User: The target is a nucleotidyl transferase AbiEii/AbiGii toxin family protein from the Terrabacteria group, possibly just one domain of it.

Target sequence: ECLVGVPAAVAVPCMTIPWQIAQKLHAVTAVLEEPKVNDRAHDLVDLQLLEGLLLDADLMPTRSACIAIFEARAQHPWPPRVATLPHWPLIYAGALEGLDHLELARTVDAAAQAVQRFVARIDRATKR

Starting antibody Fv, numbered sequentially along each chain: VH: QVQLKQSDAELVKPGASVKISCKASGYISDNARIHWVKQKPEQGLDWIGYIVIGDGDTKYNEKFKDKVTLTADKSSSTASMHLNSLTSEDSAVYFCKRRVSFRFYWGQGTTLTVSS VL: DILMTQSHKFMSTSVGDRVSITCKASQDVSNILAWYQQKPGRSPKVLIYSASNRHTGVPDRFTGSGSGTDFTLTISNVQSEDLTDYFCQQDANGRLTFGVGTKLELK

Predicted complex (target, then binder):
């Protein structure tokens, strides 16, 4: 896989980093109709890791992917609000397992704030 | 790019206190974690602790908890290490370091000399 | 704390040789192990991360292997610039510990 900076040994098509960010941002911010419950808190870990892979790279490709995916899915608007749900602390804590060496927020609320700031950085890419 | 720049070498007297700083630049997240490491001449490396720049959260090696206080200034992206009650055993090169994903960054080192 | 042991403080070799430096952790650190090279008066430089992944710009002659508690840095075709210090570092629990280092010197 191309995702977390560990190259995959398998020669298959992989989504680009901008596309992966866009899909995870859409999934983690989706408001689902009952009885479905959004349990994608682990995407907050993935989004922090993906931001780290980009460092200070140009975010225009990421912004374009985000707009395209949010428009194609047509469920909620770009840019999204990054909110947490009451059951997410345990899911997030589980997703952190084995990752103590990485720059990751230690609580789900801090993670949501970090991802919200990332959304804002992506959305500003066209303004310079 | 990501860089860590440390403050200049210090020559201080026993019993004094000193502050060594590490300015992070380039990509900075709220979760940026700055580790501090001590290296005495011809010896190995001792981990002192880390601080998270955005919220000031710290973790210390118990060996250093009474000697060292770590602080951070979010607005300048600067981590600082305060060493108190200096003795000759504190003479060393001190490094800050940061890991972002698979990239490893080290400051240039700050030499502290404690001498009468 | 997790103790990192490098059994040899010094190792003798010749240019062109193959040498292996070992590191043993007192507890399972999975693959969260890095190898560093350090020249006198310089900051450490990472060679290997995650036990076996070569850092950008590191020559092919450096390879890392192992997982859990037993790790090896292998230098094939030793060059004169490789005759310096090497140490391991674990980061499995967010608390760093380092091996004491192995100095590679001419036979």
């Amino acid at each position: 896989e191309c995702l977390v900076g560990v190259p995959a040994a398998v020669a298959v098509p992989c989504m680009t980093i901008p596309w992966q960010i866009a899909q995870k941002l859409h999934a983690v911010t989706a408001v689902l109709e009952e009885p479905k419950v959004n349990d994608r808190a682990h995407d907050l870990v993935d989004l922090q890791l993906l931001e780290g892979l980009l460092l200070d790279a140009d975010l225009m490709p990421t912004r374009s992917a985000c707009i395209a995916i949010f428009e194609a899915r047509a469920q909620h608007p770009w840019p999204p609000r990054v909110a947490t749900l009451p059951h997410w602390p345990l899911i997030y804590a589980g997703a952190l397992e084995g990752l103590d060496h990485l720059e990751l927020a230690r609580t789900v609320d801090a993670a949501a704030q970090a991802v919200q700031r990332f959304v804002a950085r992506i959305d500003r890419a066209t303004k310079r | 790019q990501v860089q860590l720049k440390q403050s200049d070498a210090e020559l201080v007297k026993p019993g004094a206190s000193v502050k060594i700083s590490c300015k992070a630049s380039g990509y900075i997240s709220d979760n940026a974690r700055i580790h501090w490491v001590k290296q005495k001449p011809e010896q190995g490396l001792d981990w002192i602790g880390y601080i998270v720049i955005g919220d000031g959260d710290t973790k210390y090696n118990e060996k250093f908890k009474d000697k060292v206080t770590l602080t951070a200034d979010k607005s300048s992206s600067t981590a600082s290490m305060h060493l108190n009650s200096l003795t000759s055993e504190d003479s060393a090169v001190y490094f800050c370091k940061r890991r972002v994903s698979f990239r490893f960054y080290w400051g240039q080192g700050t030499t502290l000399t404690v001498s009468s | 704390d997790i103790l990192m042991t490098q059994s040899h403080k010094f190792m003798s070799t010749s240019v062109g040789d193959r040498v292996s430096i070992t590191c043993k952790a007192s507890q399972d650190v999975s693959n969260i192990l890095a190898w560093y090279q350090q020249k006198p008066g310089r900051s450490p430089k990472v060679l290997i991360y995650s036990a076996s992944n070569r850092h950008t710009g590191v020559p092919d002659r450096f390879t890392g292997s192992g997982s859990g508690t037993d790790f090896t840095l292998t230098i094939s075709n030793v060059q004169s610039e490789d005759l310096t210090d090497y140490f391991c570092q674990q980061d499995a629990n967010g608390r760093l510990t380092f091996g004491v280092g192995t100095k590679l010197e001419l036979k």

Reply: All structures and binding outcomes here are computed, and none has been tested by experiment.

User: Does VL p.Asp91Ser do anything to binding at all?

Reply: Yes, it is predicted to strengthen it. In CDR-L3, Asp91 rests against the target's His101, whereas the smaller serine only grazes it, so the contacts don't explain the gain. Shedding a negative charge may help beside a target loop that carries Asp100 and Glu103. This variant becomes the parent.

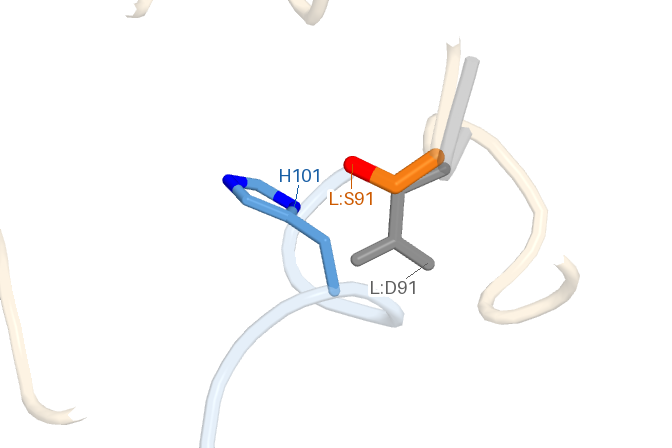
VL p.Asp91Ser beside target His101, with the old side chain gray, the new one orange and target residues blue. In every panel, a dashed line is a polar contact in that particular model; the text goes by what most predictions agree on, which may be fewer bonds.

User: Does VH p.Tyr27Arg tend to improve or spoil binding?

Reply: It tends to spoil it badly in the predictions. Tyr27, in CDR-H1, lies against the target's Glu51 and Leu55. Arginine gives up both and settles beside target Arg121, probably trading a well-seated ring for repulsion between positive charges. The parent keeps its tyrosine.

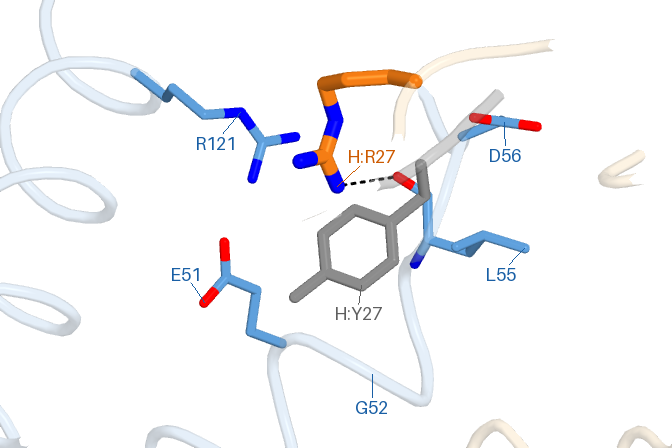
VH p.Tyr27Arg with target Glu51, Gly52, Leu55, Asp56 and Arg121.

User: How would VH p.Arg103Asn together with p.Tyr105Lys change the interaction?

Reply: They would be expected to weaken it greatly. In CDR-H3, Arg103 leans on target Leu55, while the shorter asparagine just brushes Gly52 and Leu55. Tyr105 skims Leu55 too, and lysine finds no lasting contact. Less cover for that leucine may be the cost, though the swaps can't be judged separately. Neither is kept.

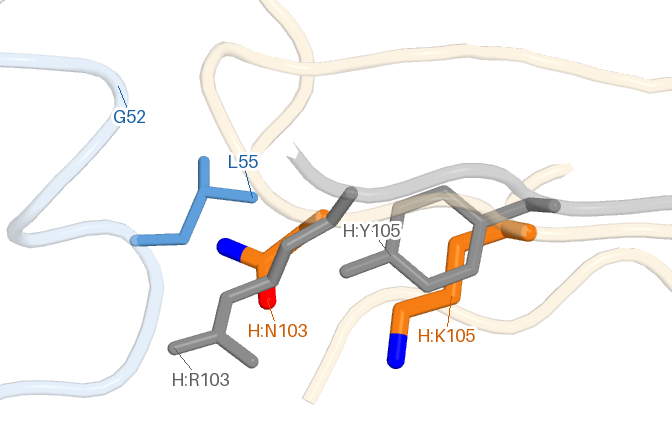
VH p.Arg103Asn and p.Tyr105Lys with target Gly52 and Leu55.

User: Is the variant with VH p.Ala32Pro and p.Val52Ile predicted to be the better binder?

Reply: No, it is predicted to be comparable. Proline in CDR-H1 grazes target Glu103, as alanine does, and isoleucine in CDR-H2 just reaches target Arg106, which valine doesn't steadily meet.

Elsewhere, VH Asp55 gains a salt bridge to Arg106, and VH Ser101 nestles against target Leu49 and hydrogen-bonds to its backbone. However, VH Asn31 and Arg33 lose contacts with the target loop spanning Leu102 to Ala105. The gains and losses seem to cancel, and the parent stays.

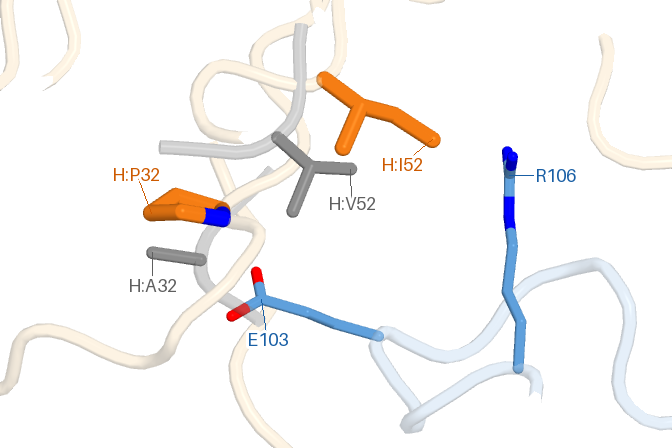
VH p.Ala32Pro and p.Val52Ile with target Glu103 and Arg106.

User: Do VH p.Arg33Thr and p.Arg99Gln together affect binding at all?

Reply: Yes, the prediction is far worse, with no reliable placement of the antibody on the target. In the parent, Arg33 of CDR-H1 hydrogen-bonds to the backbone of target Asp100 and Leu102, and its own backbone bonds to Glu103. Arg99 of CDR-H3 lies against Leu102. Shorter, neutral residues plausibly can't hold this acidic loop, although either swap could be responsible. Both arginines stay.

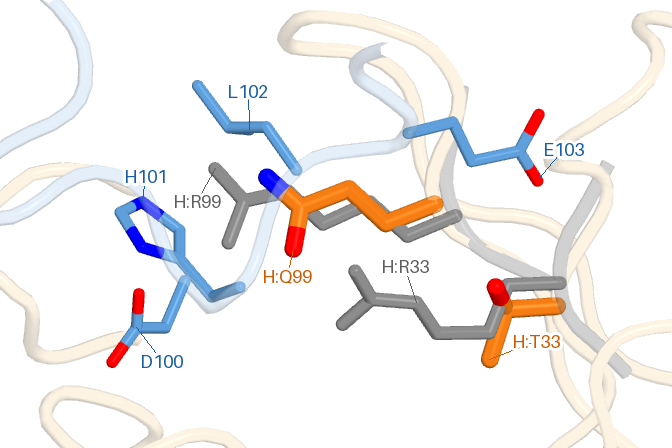
VH p.Arg33Thr and p.Arg99Gln with target Asp100, His101, Leu102 and Glu103.

User: Is VL p.Gly94Ser likely to improve binding or spoil it?

Reply: It is predicted to spoil it. Gly94, in CDR-L3, lightly touches target Asp100 and His101, while serine presses against Asp100. Since added contact brings no benefit, the loop may need glycine's small size or backbone freedom. The swap is dropped.

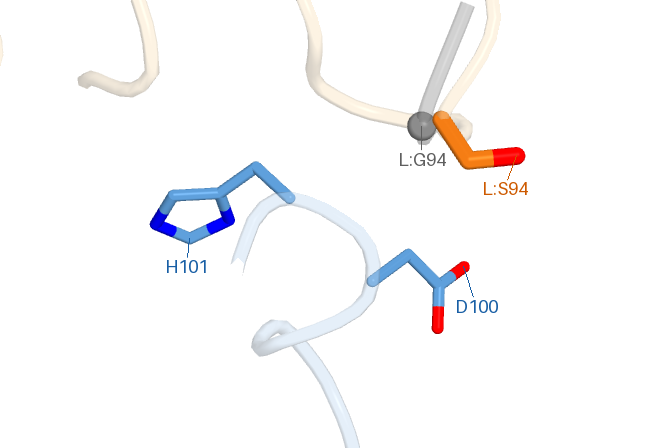
VL p.Gly94Ser with target Asp100 and His101.

User: How would VH p.Tyr105Asp change the interaction with the target?

Reply: It would weaken it sharply, as modelled. Tyrosine only skims target Leu55 and aspartate has no steady contact, so the direct loss is small. But VH Tyr27 also shifts, losing its packing against target Glu51 and Leu55 while gaining a hydrogen bond to Glu51 and contact with Arg121. VH Asn31 exchanges target Leu104 for a bond to Gln48. The ring at VH 105 may therefore help position the neighbouring loops. The parent is unchanged.

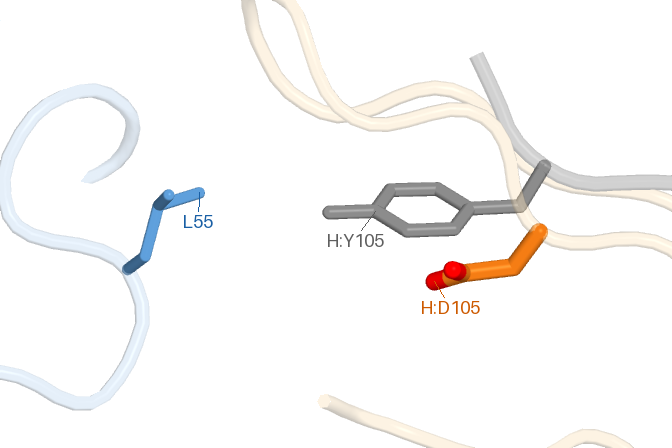
VH p.Tyr105Asp with target Leu55.

User: Is the variant with VH p.Ser101Gln and p.Tyr105Phe predicted to bind better?

Reply: Yes, it is predicted to be better. Ser101, in CDR-H3, only grazes target Gly52, Leu53 and Leu102. The longer glutamine fits against Leu49, Gly52 and Leu53 and hydrogen-bonds to the Leu49 backbone, which suits a helix surface offering both nonpolar and polar atoms.

Phe105 has no lasting target contact but preserves the ring, and VH Tyr27 gains contact with target Arg121. Glutamine is the more visible explanation, though its effect isn't isolated. Both swaps enter the parent.

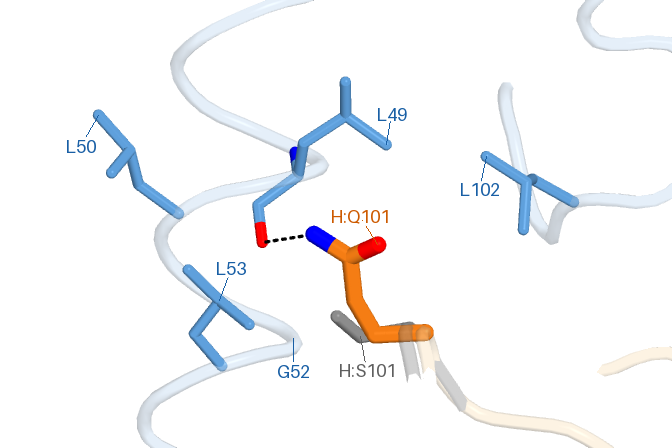
VH p.Ser101Gln with target Leu49, Leu50, Gly52, Leu53 and Leu102.

User: Does VH p.Asp57His make any difference to binding?

Reply: Yes, it strengthens the predicted binding. Asp57, in CDR-H2, forms a salt bridge with target Arg106. Histidine lies against that arginine instead, and VH Asp55 takes over the salt bridge. The likely benefit is that Arg106 now has both a ring to rest on and a charge partner. This becomes the parent.

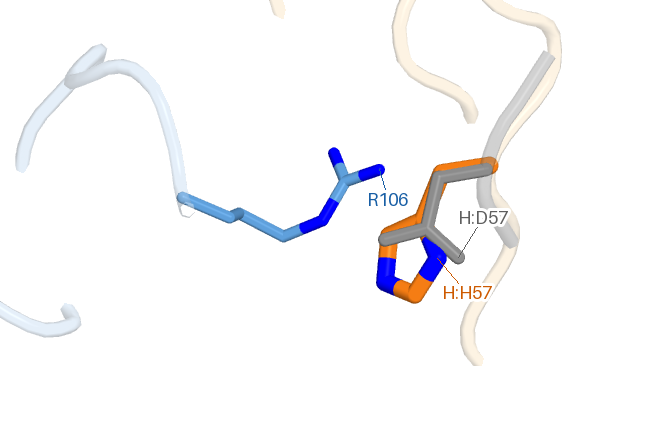
VH p.Asp57His with target Arg106.

User: Do VH p.Gly26Asn and p.Asn31Trp together tend to help or harm binding?

Reply: They harm it considerably in the model. Both sit in CDR-H1. Gly26 brushes target Asp56, while asparagine there has no steady partner. Tryptophan retains Asn31's contacts with target Leu104 and Ala105 and adds Ala110, but VH Tyr27 comes away from target Glu51 and Gly52. Either the added bulk or the lost glycine could be displacing the loop, and neither swap is kept.

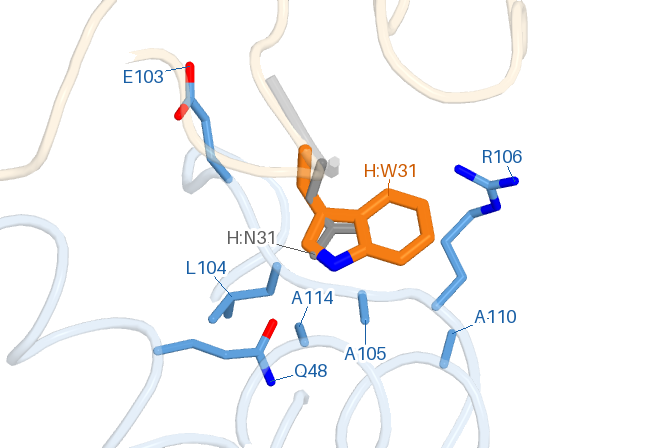
VH p.Asn31Trp with target Gln48, Glu103, Leu104, Ala105, Arg106, Ala110 and Ala114.

User: What would VH p.Asp55Thr with p.Arg99Asn do to the interaction?

Reply: They are predicted to weaken it severely, and the binding position becomes uncertain. Threonine can't replace Asp55's salt bridge to target Arg106, and asparagine lacks the reach of Arg99, which lies along target Leu102. The earlier variant without a dependable pose also replaces Arg99, which points to that arginine without proving it. The parent stays.

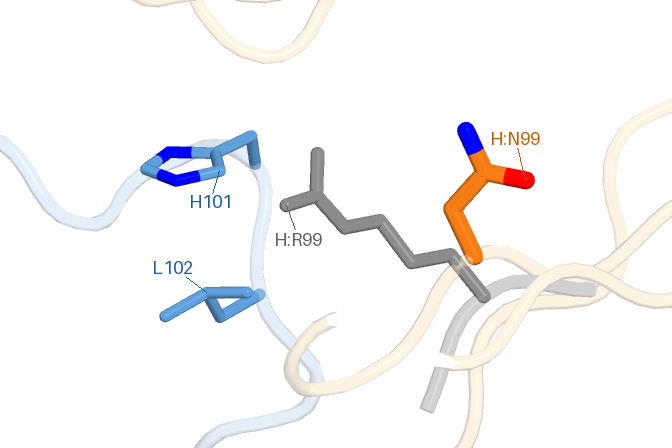
VH p.Arg99Asn, with the variant laid onto the parent's pose, beside target His101 and Leu102.

User: Is the variant combining VH p.Gln101Ala and VL p.Ile32Asn predicted to be the better binder?

Reply: No, it is predicted to be much worse. Alanine still meets target Gly52 and Leu53, but loses glutamine's packing and hydrogen bond at Leu49. In CDR-L1, Ile32 sits against target His101, which asparagine hardly reaches. VL Ser91 picks up contact with His101, while VH Tyr27 loses target Gly52 and Arg121. Thinner packing at both swapped sites probably contributes, and both swaps are discarded.

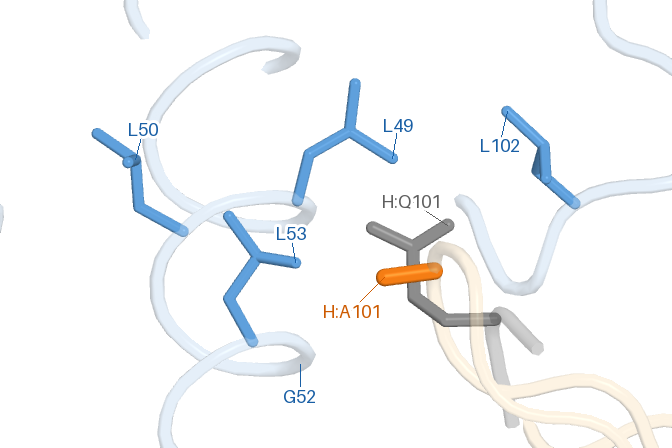
VH p.Gln101Ala with target Leu49, Leu50, Gly52, Leu53 and Leu102.

User: Does pairing VH p.Asn31Lys with VL p.Gly94Asn do anything to binding?

Reply: Yes, it greatly weakens the computed binding. Lysine keeps target Leu104 and Ala105, adds Gln48 and Glu103, and forms a salt bridge with Glu51. Yet VH Tyr27 loses its hold on target Glu51, Gly52 and Leu55, perhaps because lysine competes for the glutamate. VL Asn94 presses on target Asp100, as the unfavorable serine does, so it may share the blame. Neither carries forward.

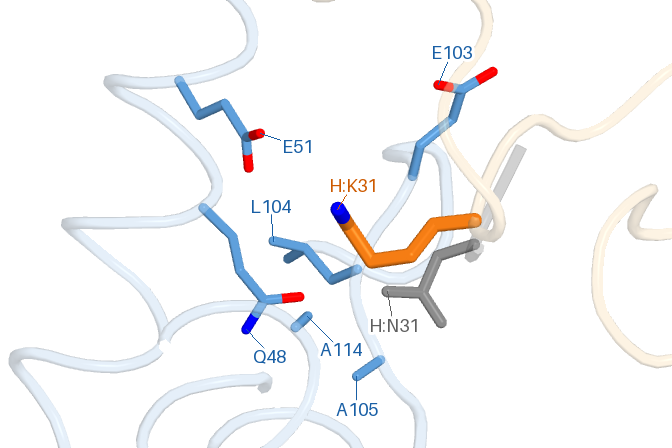
VH p.Asn31Lys with target Gln48, Glu51, Glu103, Leu104, Ala105 and Ala114.

User: Would VH p.Asn31Phe with p.Gln101Trp tend to improve or spoil binding?

Reply: They would spoil it markedly, according to the prediction. Phenylalanine adds target Glu103 and Ala114 to asparagine's contacts. Tryptophan still meets target Leu49 and Leu53, but loses glutamine's contact with Gly52 and its backbone hydrogen bond. The rings may be too bulky for these sites, though their effects can't be separated. The parent keeps both amides.

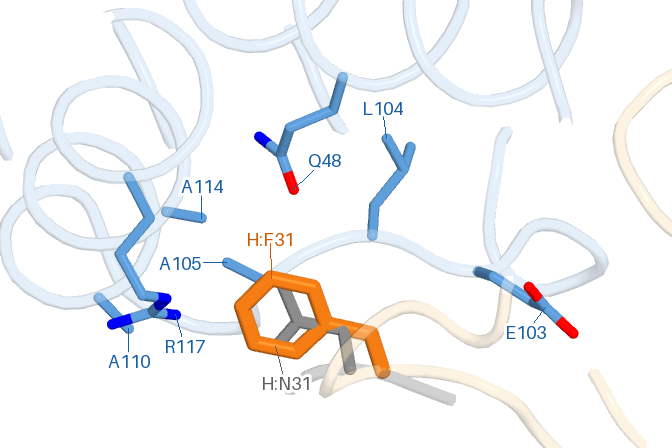
VH p.Asn31Phe with target Gln48, Glu103, Leu104, Ala105, Ala110, Ala114 and Arg117.

User: How would VH p.Tyr27Phe change the interaction?

Reply: It likely wouldn't change the predicted strength. Phenylalanine keeps tyrosine's contacts with target Glu51, Gly52, Leu55 and Arg121, losing only Asp56, while VH Ser29 and Arg33 gain contacts with target Glu103. Set beside the arginine variant, this suggests that the ring matters and the hydroxyl is dispensable. The parent retains tyrosine.

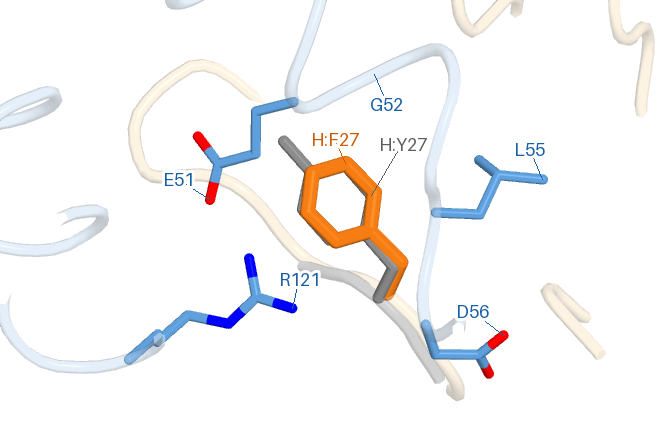
VH p.Tyr27Phe with target Glu51, Gly52, Leu55, Asp56 and Arg121.

User: Is the VH p.His57Trp variant predicted to be the better binder?

Reply: No, the two are predicted to be about equal. Tryptophan rests on target Arg106 as histidine does, so either ring seems to serve. Some packing is lost elsewhere, between VH Tyr27, Arg98 and Arg99 and target Gly52, Glu103 and Leu102 respectively, without a clear penalty. Histidine stays.

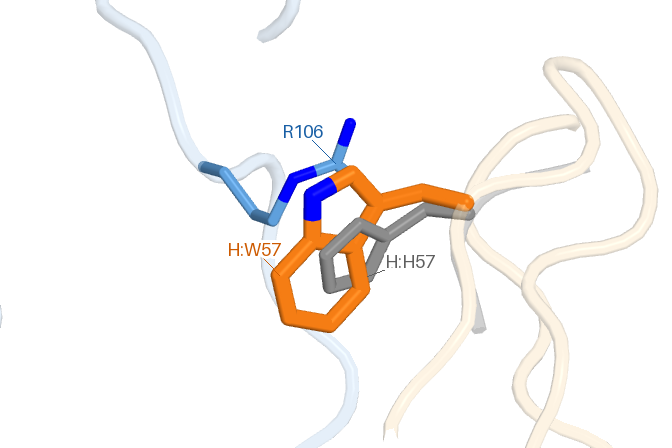
VH p.His57Trp with target Arg106.

User: Which design comes out best overall?

Reply: The parent carrying VL p.Asp91Ser and VH p.Asp57His, p.Ser101Gln and p.Tyr105Phe. It is predicted to bind far better than the starting antibody, with a confidently modelled interface.

Its sequence is: VH: QVQLKQSDAELVKPGASVKISCKASGYISDNARIHWVKQKPEQGLDWIGYIVIGDGHTKYNEKFKDKVTLTADKSSSTASMHLNSLTSEDSAVYFCKRRVQFRFFWGQGTTLTVSS VL: DILMTQSHKFMSTSVGDRVSITCKASQDVSNILAWYQQKPGRSPKVLIYSASNRHTGVPDRFTGSGSGTDFTLTISNVQSEDLTDYFCQQSANGRLTFGVGTKLELK

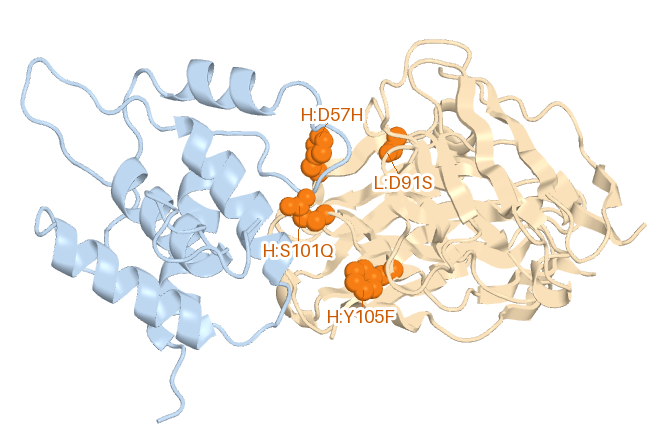
The whole final complex, target pale blue and binder pale orange, with side chains that differ from the start as orange spheres.

User: What does this target want from a binder?

Reply: The predictions favor covering both the target's helical patch from Leu49 to Leu55 and its loop from Asp100 to Arg106, mainly with VH. On the helical patch they favor an aromatic ring at VH 27 and a glutamine at VH 101 that reaches the Leu49 backbone, flanked by nonpolar VH Val100 and Phe102. Nearby, VH Asp30 pairs with target Arg117.

On the loop, they favor keeping VH Arg33 for backbone hydrogen bonds, VH Arg98 for its salt bridge to Glu103 and VH Arg99 against Leu102. Target Arg106 suits a ring at VH 57 alongside VH Asp55. Near target His101, the preferred design has VL Ile32, serine at VL 91 and glycine at VL 94.

They disfavor arginine at VH 27, a charge in place of the ring at VH 105, and a side chain at VL 94. Larger residues at VH 31 also fare poorly, though only paired swaps support that. Extra contacts alone don't improve predicted binding, particularly when VH Tyr27 loses its seat on the helix.